Designing a nanobody against an SGNH/GDSL hydrolase family protein

The target was an SGNH/GDSL hydrolase family protein with this sequence: MIYTALGDSITFGENATSPAKAYPQLVVSSLNAANSRKVRGFVLARPGWSSHELLDAVLWQDSSMIHLSDVVSVWIGGVDLASTAISSLLTGKLQPDERLLSSYRANLNGILQQVRHLSRANLVCCTQYNPFPNSAAAGEWIGRLNRVTREVAVRHGAKVAPAHQWFEGRQAELIAGYKTGRLQDVLSGSLPIHPNNLGHRAIAEGLAPYIHPAPKPVKRHSVKRHSLKRHKR

The starting nanobody, numbered sequentially along its chain, was: QVQLAESGGGLVQPGGSLRLSCSASGGFSSMVLAGWYRQAPGKQRELVASILIDDPSATNYADSVKGRFTISRDNVEKRVYLEMNNLKPEDTAVYYCNAPSWSGGYWGQGTQVTVSS

The predicted pose of the binder on its target:
Amino acid sequence: MIYTALGDSITFGENATSPAKAYPQLVVSSLNAANSRKVRGFVLARPGWSSHELLDAVLWQDSSMIHLSDVVSVWIGGVDLASTAISSLLTGKLQPDERLLSSYRANLNGILQQVRHLSRANLVCCTQYNPFPNSAAAGEWIGRLNRVTREVAVRHGAKVAPAHQWFEGRQAELIAGYKTGRLQDVLSGSLPIHPNNLGHRAIAEGLAPYIHPAPKPVKRHSVKRHSLKRHKR
Amino acid sequence: QVQLAESGGGLVQPGGSLRLSCSASGGFSSMVLAGWYRQAPGKQRELVASILIDDPSATNYADSVKGRFTISRDNVEKRVYLEMNNLKPEDTAVYYCNAPSWSGGYWGQGTQVTVSS
């Protein structure tokens, strides 16, 4: 089985102490240790990618790993919100974000459409966890992002892995550099938004059940398809 | 690895002006924020000003410097500036540039500002 993880810094493995401790490799190792399948993993991700950059990568970069994939996971959208969230903090003004959500929707739709075009892979979309649980504004924006993720996933027959639930009540344990859980923490000289090693492990544990090929077709005995068989070639 | 470098510190009389500059070894395009922090002897490092890299009109200032200090970014020169006017003895500190990115947080080595008659 070939598993490809698409995303940004979280999928790339920021704040994991090695690539072997990042969630894509932890999923692969967990599945191989369980003897459920022989699994090989690939990653298409970079720190700072928005949904726009990931779409460009899937459309225009070498996508040979996607062609070979039996399952593809997508974890994107946090960067799409970041500028609006930080601008609201710095200016003290709530910013309209409907344009950003519309762009995220279009880009995620394009990503899933392209993966469907390139492969027969089972699709999994991850929701985003809220790195600032003590900020009502962050909670609202993440919730709206996750609603778009679910809606687009349903349109493409993709499963939704509820990563926001894996982090709920555990952000201080699972997020590298976690301080108060307020958006103001970004003014402390670093961005406390990435999973630490425990956070990557929590992601891998929650995500592994979703990482499987599409179910086998069930054989049918009751219907002959004479005319359709002549058109399949 | 990104390296930040501060310049423009020095000795100045009360009421004087200085302009601090911060450069990044690849520019600021990969950064999310930039900020100026200061640390006086025996005190904790404190935020002075911050600017959003993607929208330089989004800025924030500590109350103690508001109206006297201006943070700005120059896309051509790939620098972040702190213009300090009407300097007071209380502004005496080591000033640090900071610029967090999606790959980590980066700090400069600091530049001394001394306001003394």

Every structure and outcome here came from computational prediction, and none was confirmed by experiment.

1. The first design made S50D+L52F in the binder's CDR2 loop. Ser50 had only grazed the target's Leu90 and Leu187, while Leu52 had rested against its Ile86 and Ser87. The mutant was predicted to bind far less avidly than the starting design, which remained the running best. It had no reliable pose on the target. A charged aspartate beside the target's leucines may have been costly, although this design could not separate the two mutations.

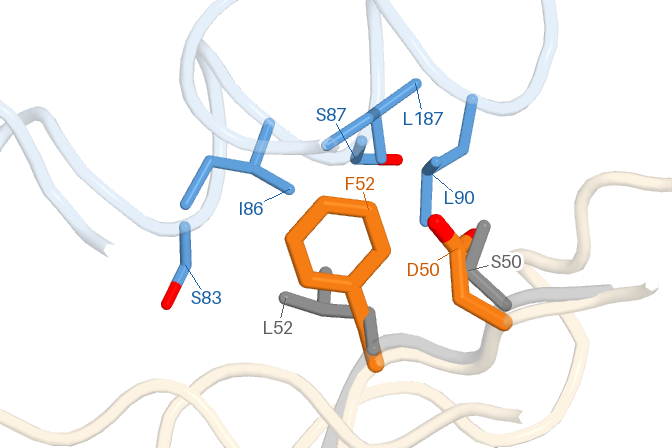
S50D+L52F laid onto the starting pose near target Ile86, Ser87, Leu90 and Leu187, with old side chains in gray, new ones in orange and target residues in blue. Here and below, any dashes link polar atoms that lie close in one sampled model; a bond that most other predictions lack is treated as absent in the text.

2. W102L replaced a CDR3 tryptophan that lay against the target's Pro47, Gly48, Val79, Ala82, Leu191 and Ile193. All told, the variant was modelled as binding far more weakly, and it was dropped. No convincing complex emerged. Leucine is hydrophobic too, but it probably could not cover this broad, nonpolar patch as a flat aromatic ring did.

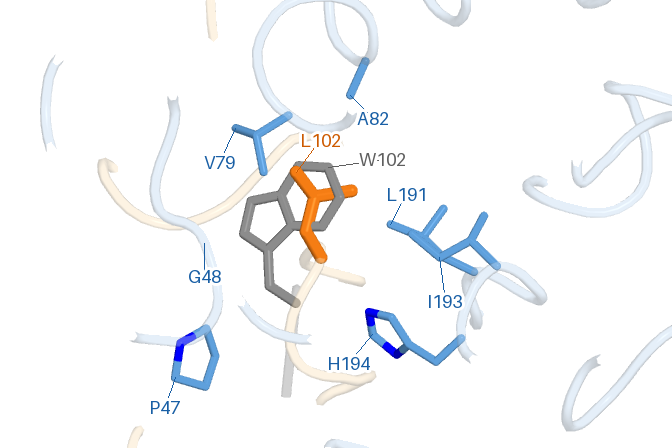
W102L among target Pro47, Gly48, Val79, Ala82, Leu191 and Ile193.

3. P100I changed a CDR3 proline that sat against the target loop of Gly189, Ser190 and Leu191. With this mutation, the binder's predicted hold was essentially unchanged, so the running best stood. Isoleucine touched the same residues, suggesting that this spot did not require proline's rigid ring. Other contacts came and went, and the losses included a hydrogen bond from binder Asp54 to target Ser83.

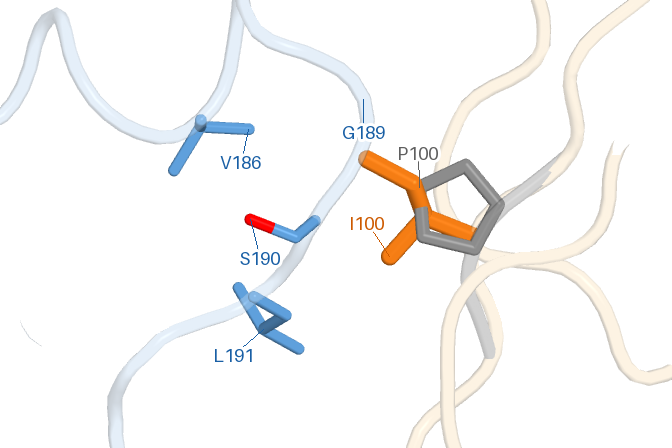
P100I beside target Gly189, Ser190 and Leu191.

4. V32I+S101D altered CDR1 and CDR3 together. Binder Val32 had leaned on target Leu191, which binder Ser101 only brushed. When binding was computed, the pair hurt it badly, and neither mutation was kept. The binder could not be placed with confidence. Burying a negative charge near Leu191 was one possible cause, and a poor fit for the larger isoleucine was another.

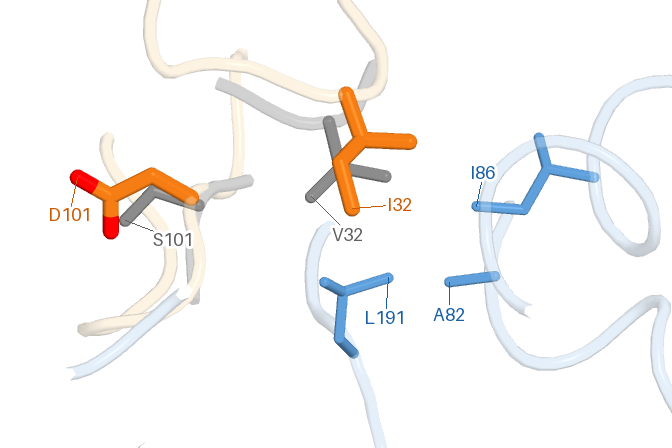
V32I+S101D near target Ala82, Ile86 and Leu191.

5. L33F+S103Y introduced two aromatic rings. Binder Leu33 had nestled against target Ile86 and Val186, and binder Ser103 had just reached target Glu14 and Pro47. The pair amounted to a large downgrade in predicted binding and was discarded. There was no dependable pose to inspect. Either ring might have been too bulky for its surroundings.

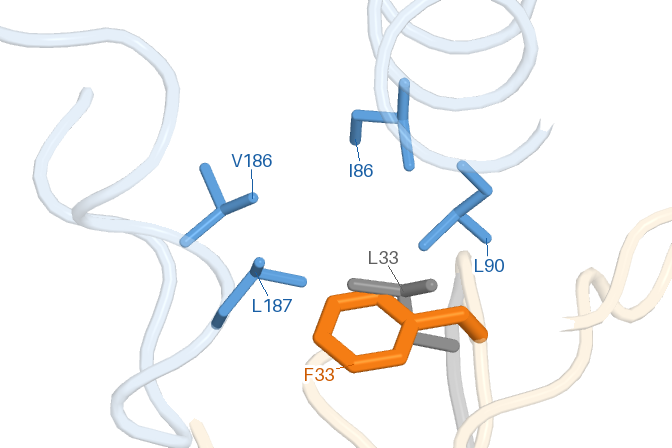
L33F near target Ile86, Leu90, Val186 and Leu187.

6. S103R+G105A changed two small CDR3 residues. Ser103 had been at the fringe of target Glu14 and Pro47, and Gly105 had skimmed target Gly189. These mutations were expected to raise affinity, and the design became the running best. Arg103 lay against the target's Phe12, Glu14 and Pro47, Ala105 met its Ser190, and binder Tyr37 gained contact with target Ser188. A long, positive side chain plausibly suited the acidic Glu14, though the alanine may also have contributed.

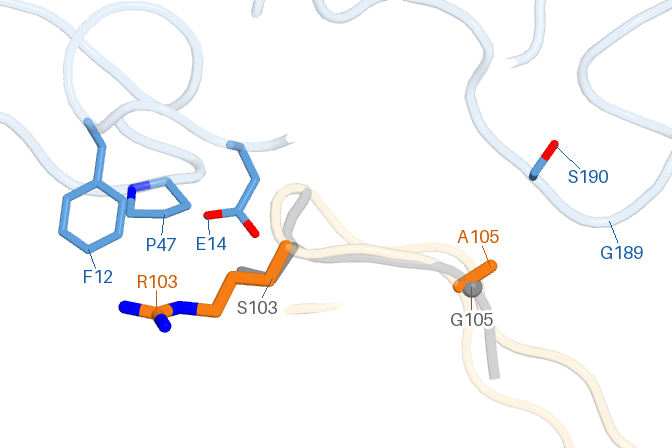
S103R+G105A with target Phe12, Glu14, Pro47, Gly189 and Ser190.

7. P100L+W102F came next, again in CDR3. In the running best, Pro100 touched target Gly189 and Ser190, and Trp102 covered target Pro47, Gly48, Val79, Ala82 and Ile193. The mutant was predicted to bind more avidly, so both mutations were carried forward. Leu100 kept the proline's partners. Phe102 kept the tryptophan's, added target Leu191 and made a backbone hydrogen bond to target His194, while binder Val32, Ala58 and Ala105 lost contacts. The smaller ring may have seated more comfortably, but its effect was not isolated from the leucine's.

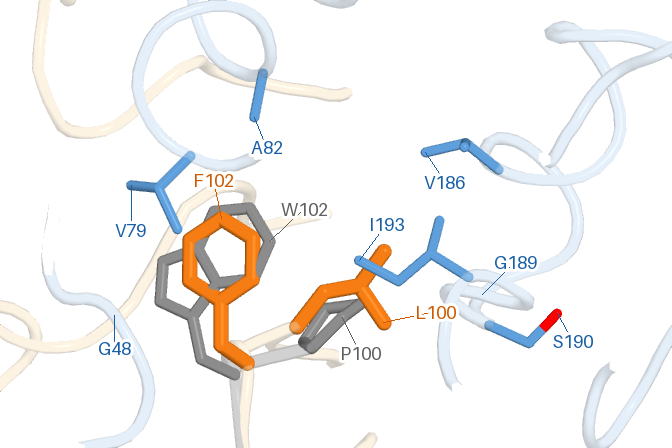
P100L+W102F with target Gly48, Val79, Ala82, Gly189, Ser190 and Ile193.

8. N98P+R103L replaced two polar CDR3 residues. Asn98 had hydrogen-bonded to the backbone of target Gly189, and Arg103 by now formed a salt bridge with target Glu14 while touching target Pro47. All told, the variant bound far more weakly in the prediction and was set aside. It produced no trustworthy pose. Proline cannot donate a hydrogen bond and leucine cannot form a salt bridge, so either loss could have mattered, as could proline's constraint on the backbone.

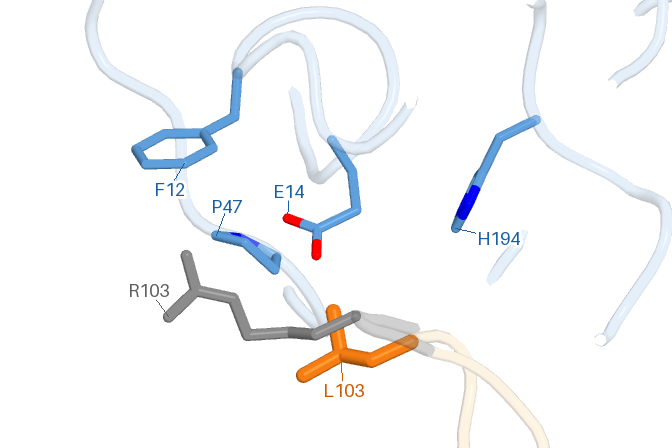
R103L near target Phe12, Glu14, Pro47 and His194.

9. V32L lengthened a CDR1 side chain that now made only glancing contact with target Ile86. With V32L, the binder's modelled hold tightened, and this design became the running best. Leu32 settled against the target's Ala82 and Ile86, although binder Phe102 lost touch with target Pro47. The extra reach probably let leucine fill a gap along the nonpolar face of this target helix.

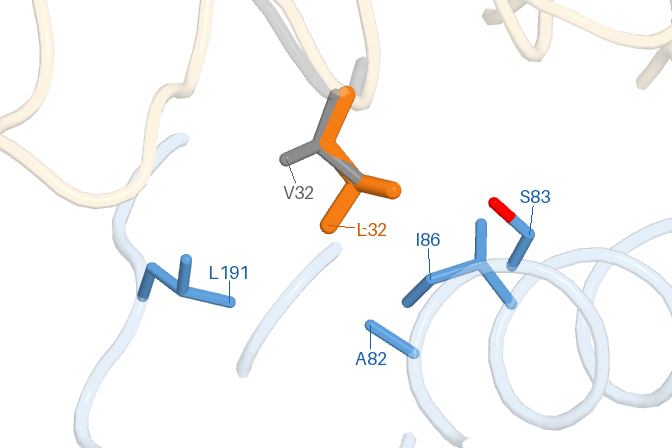
V32L beside target Ala82, Ser83, Ile86 and Leu191.

10. I53L+A58V made two modest changes in CDR2. Ile53 had no consistent partner on the target, and Ala58 sat against target Ser87. Binding was computed for the pair, which neither helped nor hurt appreciably and was not kept. Leu53 stayed out of the interface. Val58 touched target Leu90 as well as Ser87, while binder Leu52 lost target Ser83, so gain and loss may have cancelled.

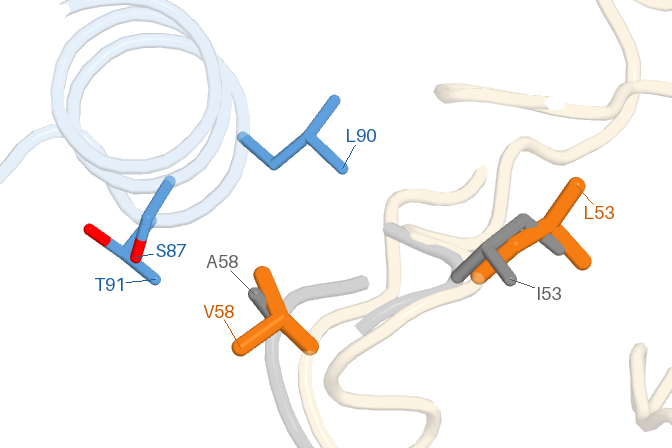
I53L+A58V with target Ser87, Leu90 and Thr91.

11. D54E+F102V lengthened one binder side chain and shortened another. Asp54 had hydrogen-bonded to target Ser83, and Phe102 had spanned target Gly48, Val79, Ala82, Leu191 and Ile193. This was a steep downgrade in predicted binding, and the running best stayed. Glu54 preserved the bond to Ser83. Val102 kept Gly48 and Val79 and made a backbone hydrogen bond to target His194, but fell short of Ala82, Leu191 and Ile193. That lost packing looked the likelier cause.

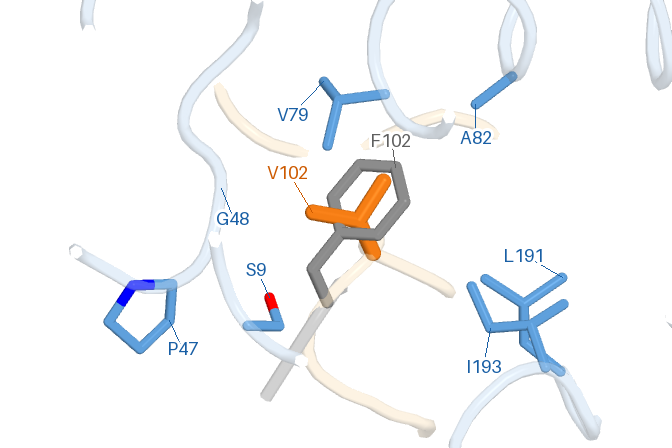
F102V, from the D54E+F102V design, near target Gly48, Val79, Ala82, Leu191 and Ile193.

12. F102V was then made alone, taking the same ring off the same target patch while leaving binder Asp54 in place. The mutation was expected to lower affinity sharply and was rejected. Val102 again missed the target's Ala82, Leu191 and Ile193, and contacts from binder Leu52, Asp54 and Asn60 lapsed too. F102V was therefore enough to cause a large loss. Its backbone hydrogen bond to target His194 apparently could not make up for the missing ring.

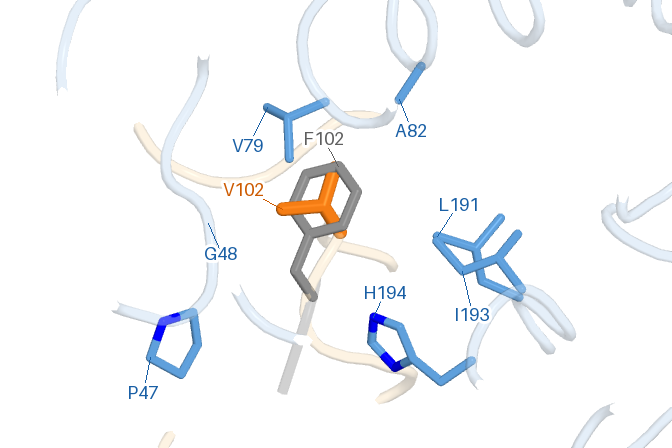
F102V alone, with target Gly48, Val79, Ala82, Leu191, Ile193 and His194.

13. S30K+A34V changed two CDR1 residues, neither of which touched the target consistently. The mutant was predicted to bind much as the running best did and was not adopted. Lys30 and Val34 found no lasting partners either, which probably explained why the added charge and bulk mattered so little.

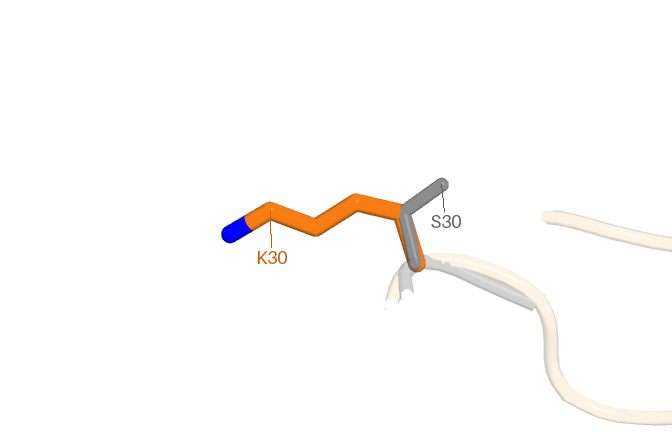
S30K, with no target residue close enough to be drawn.

14. L52F+T59S returned to CDR2, where Leu52 lay along target Ser83, Ile86 and Ser87 and Thr59 grazed target Leu90. All told, the variant was modelled as binding about as strongly as before, and the running best was retained. Phe52 kept Ser83 and Ile86. Binder Leu33 gained target Leu90, but the binder's Asp54 hydrogen bond and its packing against target Ala82 fell away. Since phenylalanine was tolerated here, S50D became the stronger suspect in design 1, although the rest of the binder had changed in between.

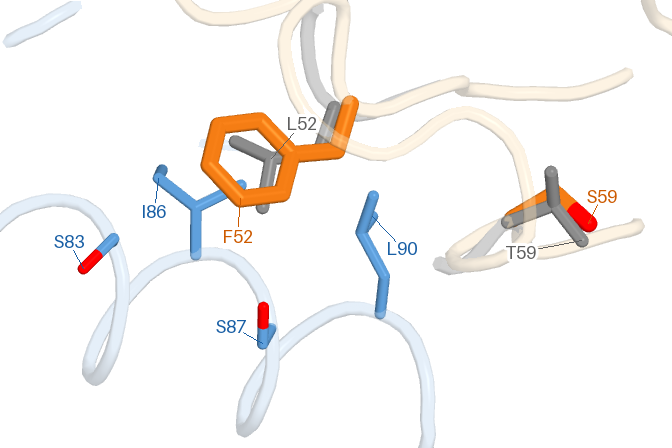
L52F+T59S along target Ser83, Ile86, Ser87 and Leu90.

15. L32F+A58Y placed aromatic rings at two binder positions facing the same target helix. Leu32 had contacted target Ala82 and Ile86, and Ala58 had contacted target Ser87. Computed binding suffered greatly, and the pair was dropped. Phe32 traded Ala82 for target Leu191, and Tyr58 added target Thr91. Meanwhile binder Leu52 lost target Ser83 and Ser87, and binder Asp54 lost its hydrogen bond. One or both rings may have wedged CDR2 away from the helix.

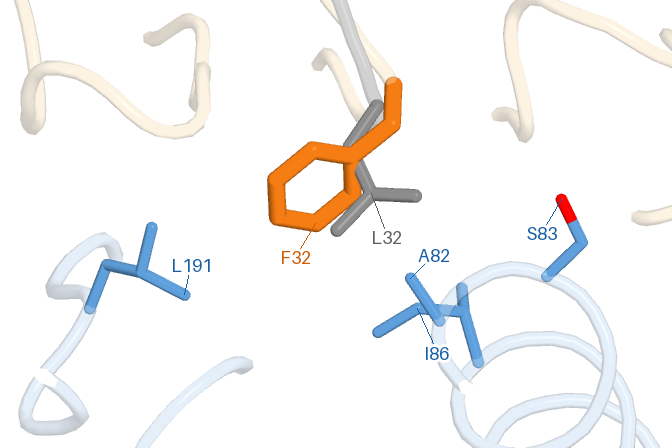
L32F near target Ala82, Ser83, Ile86 and Leu191.

16. A58V by itself enlarged the binder alanine next to target Ser87. It proved a neutral mutation for predicted binding and was not carried forward. Val58 again reached target Leu90, while binder Leu52 slipped off target Ser83 and Ser87. As in design 10, the extra bulk seemed simply to move contact along the helix.

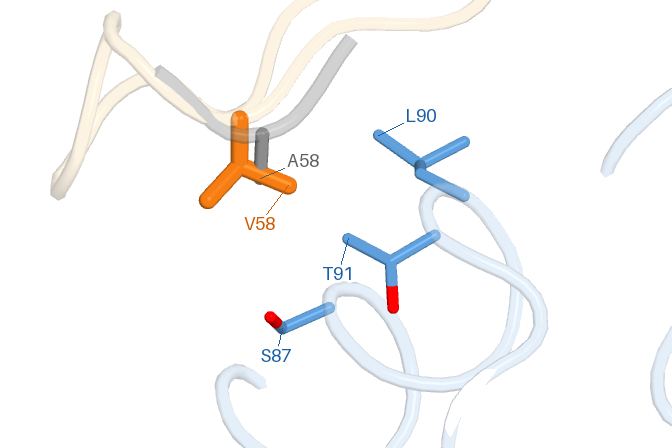
A58V beside target Ser87, Leu90 and Thr91.

17. A34V alone changed a CDR1 alanine that had no regular contact with the target. It was expected to leave affinity roughly intact, and the running best stood. Valine also stayed clear of the target, in keeping with design 13.

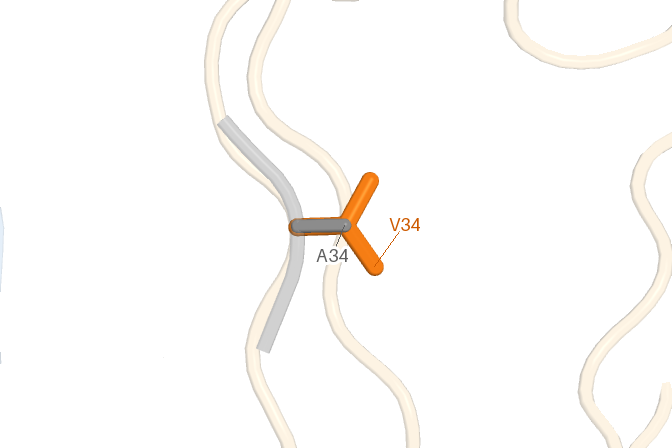
A34V, with no target residue near enough to appear.

The overall best was design 9, which carried V32L+P100L+W102F+S103R+G105A. It had a confidently modelled interface and was predicted to bind far better than the starting nanobody.

Its sequence was: QVQLAESGGGLVQPGGSLRLSCSASGGFSSMLLAGWYRQAPGKQRELVASILIDDPSATNYADSVKGRFTISRDNVEKRVYLEMNNLKPEDTAVYYCNALSFRGAYWGQGTQVTVSS

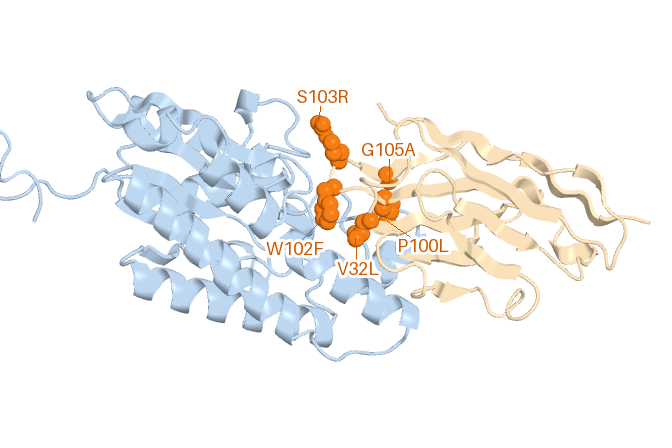
The whole final complex, with the target in pale blue, the binder in pale orange and side chains that differ from the start as orange spheres.

The predictions favored an aromatic ring at binder position 102, covering the target's Gly48, Val79, Ala82, Leu191 and Ile193. The best design had phenylalanine there, alongside a nonpolar residue at 100. They also favored leucine at binder position 32, against target Ala82 and Ile86, the only gain traced to a single mutation. Arginine at binder position 103 offered a charge partner for target Glu14, though it arrived together with Ala105.

The rest of the modelled interface came from the starting nanobody. Binder Leu33, Leu52, Ala58 and Asn60 lined the target helix from Ser83 to Leu90, with binder Asp54 hydrogen-bonding to Ser83. Binder Tyr37, Leu47, Asn98 and Trp107 held the target stretch from Leu187 to Gly189, where Tyr37 and Asn98 bonded to the backbone. Binder positions 30, 34 and 53 lay off the interface, and the mutations tried there changed little.

Above all, the predictions argued against leucine or valine at binder position 102. Other warnings came only from paired mutations and were less certain: aspartate at 50 or 101 near the target's leucines, isoleucine at 32, aromatic rings at 32, 33, 58 or 103, and the joint loss of Asn98 and Arg103. Overall, they favored a ring on the broad nonpolar patch, mostly small or medium side chains along the helix, and polar partners for the target's Glu14, Ser83 and exposed backbone.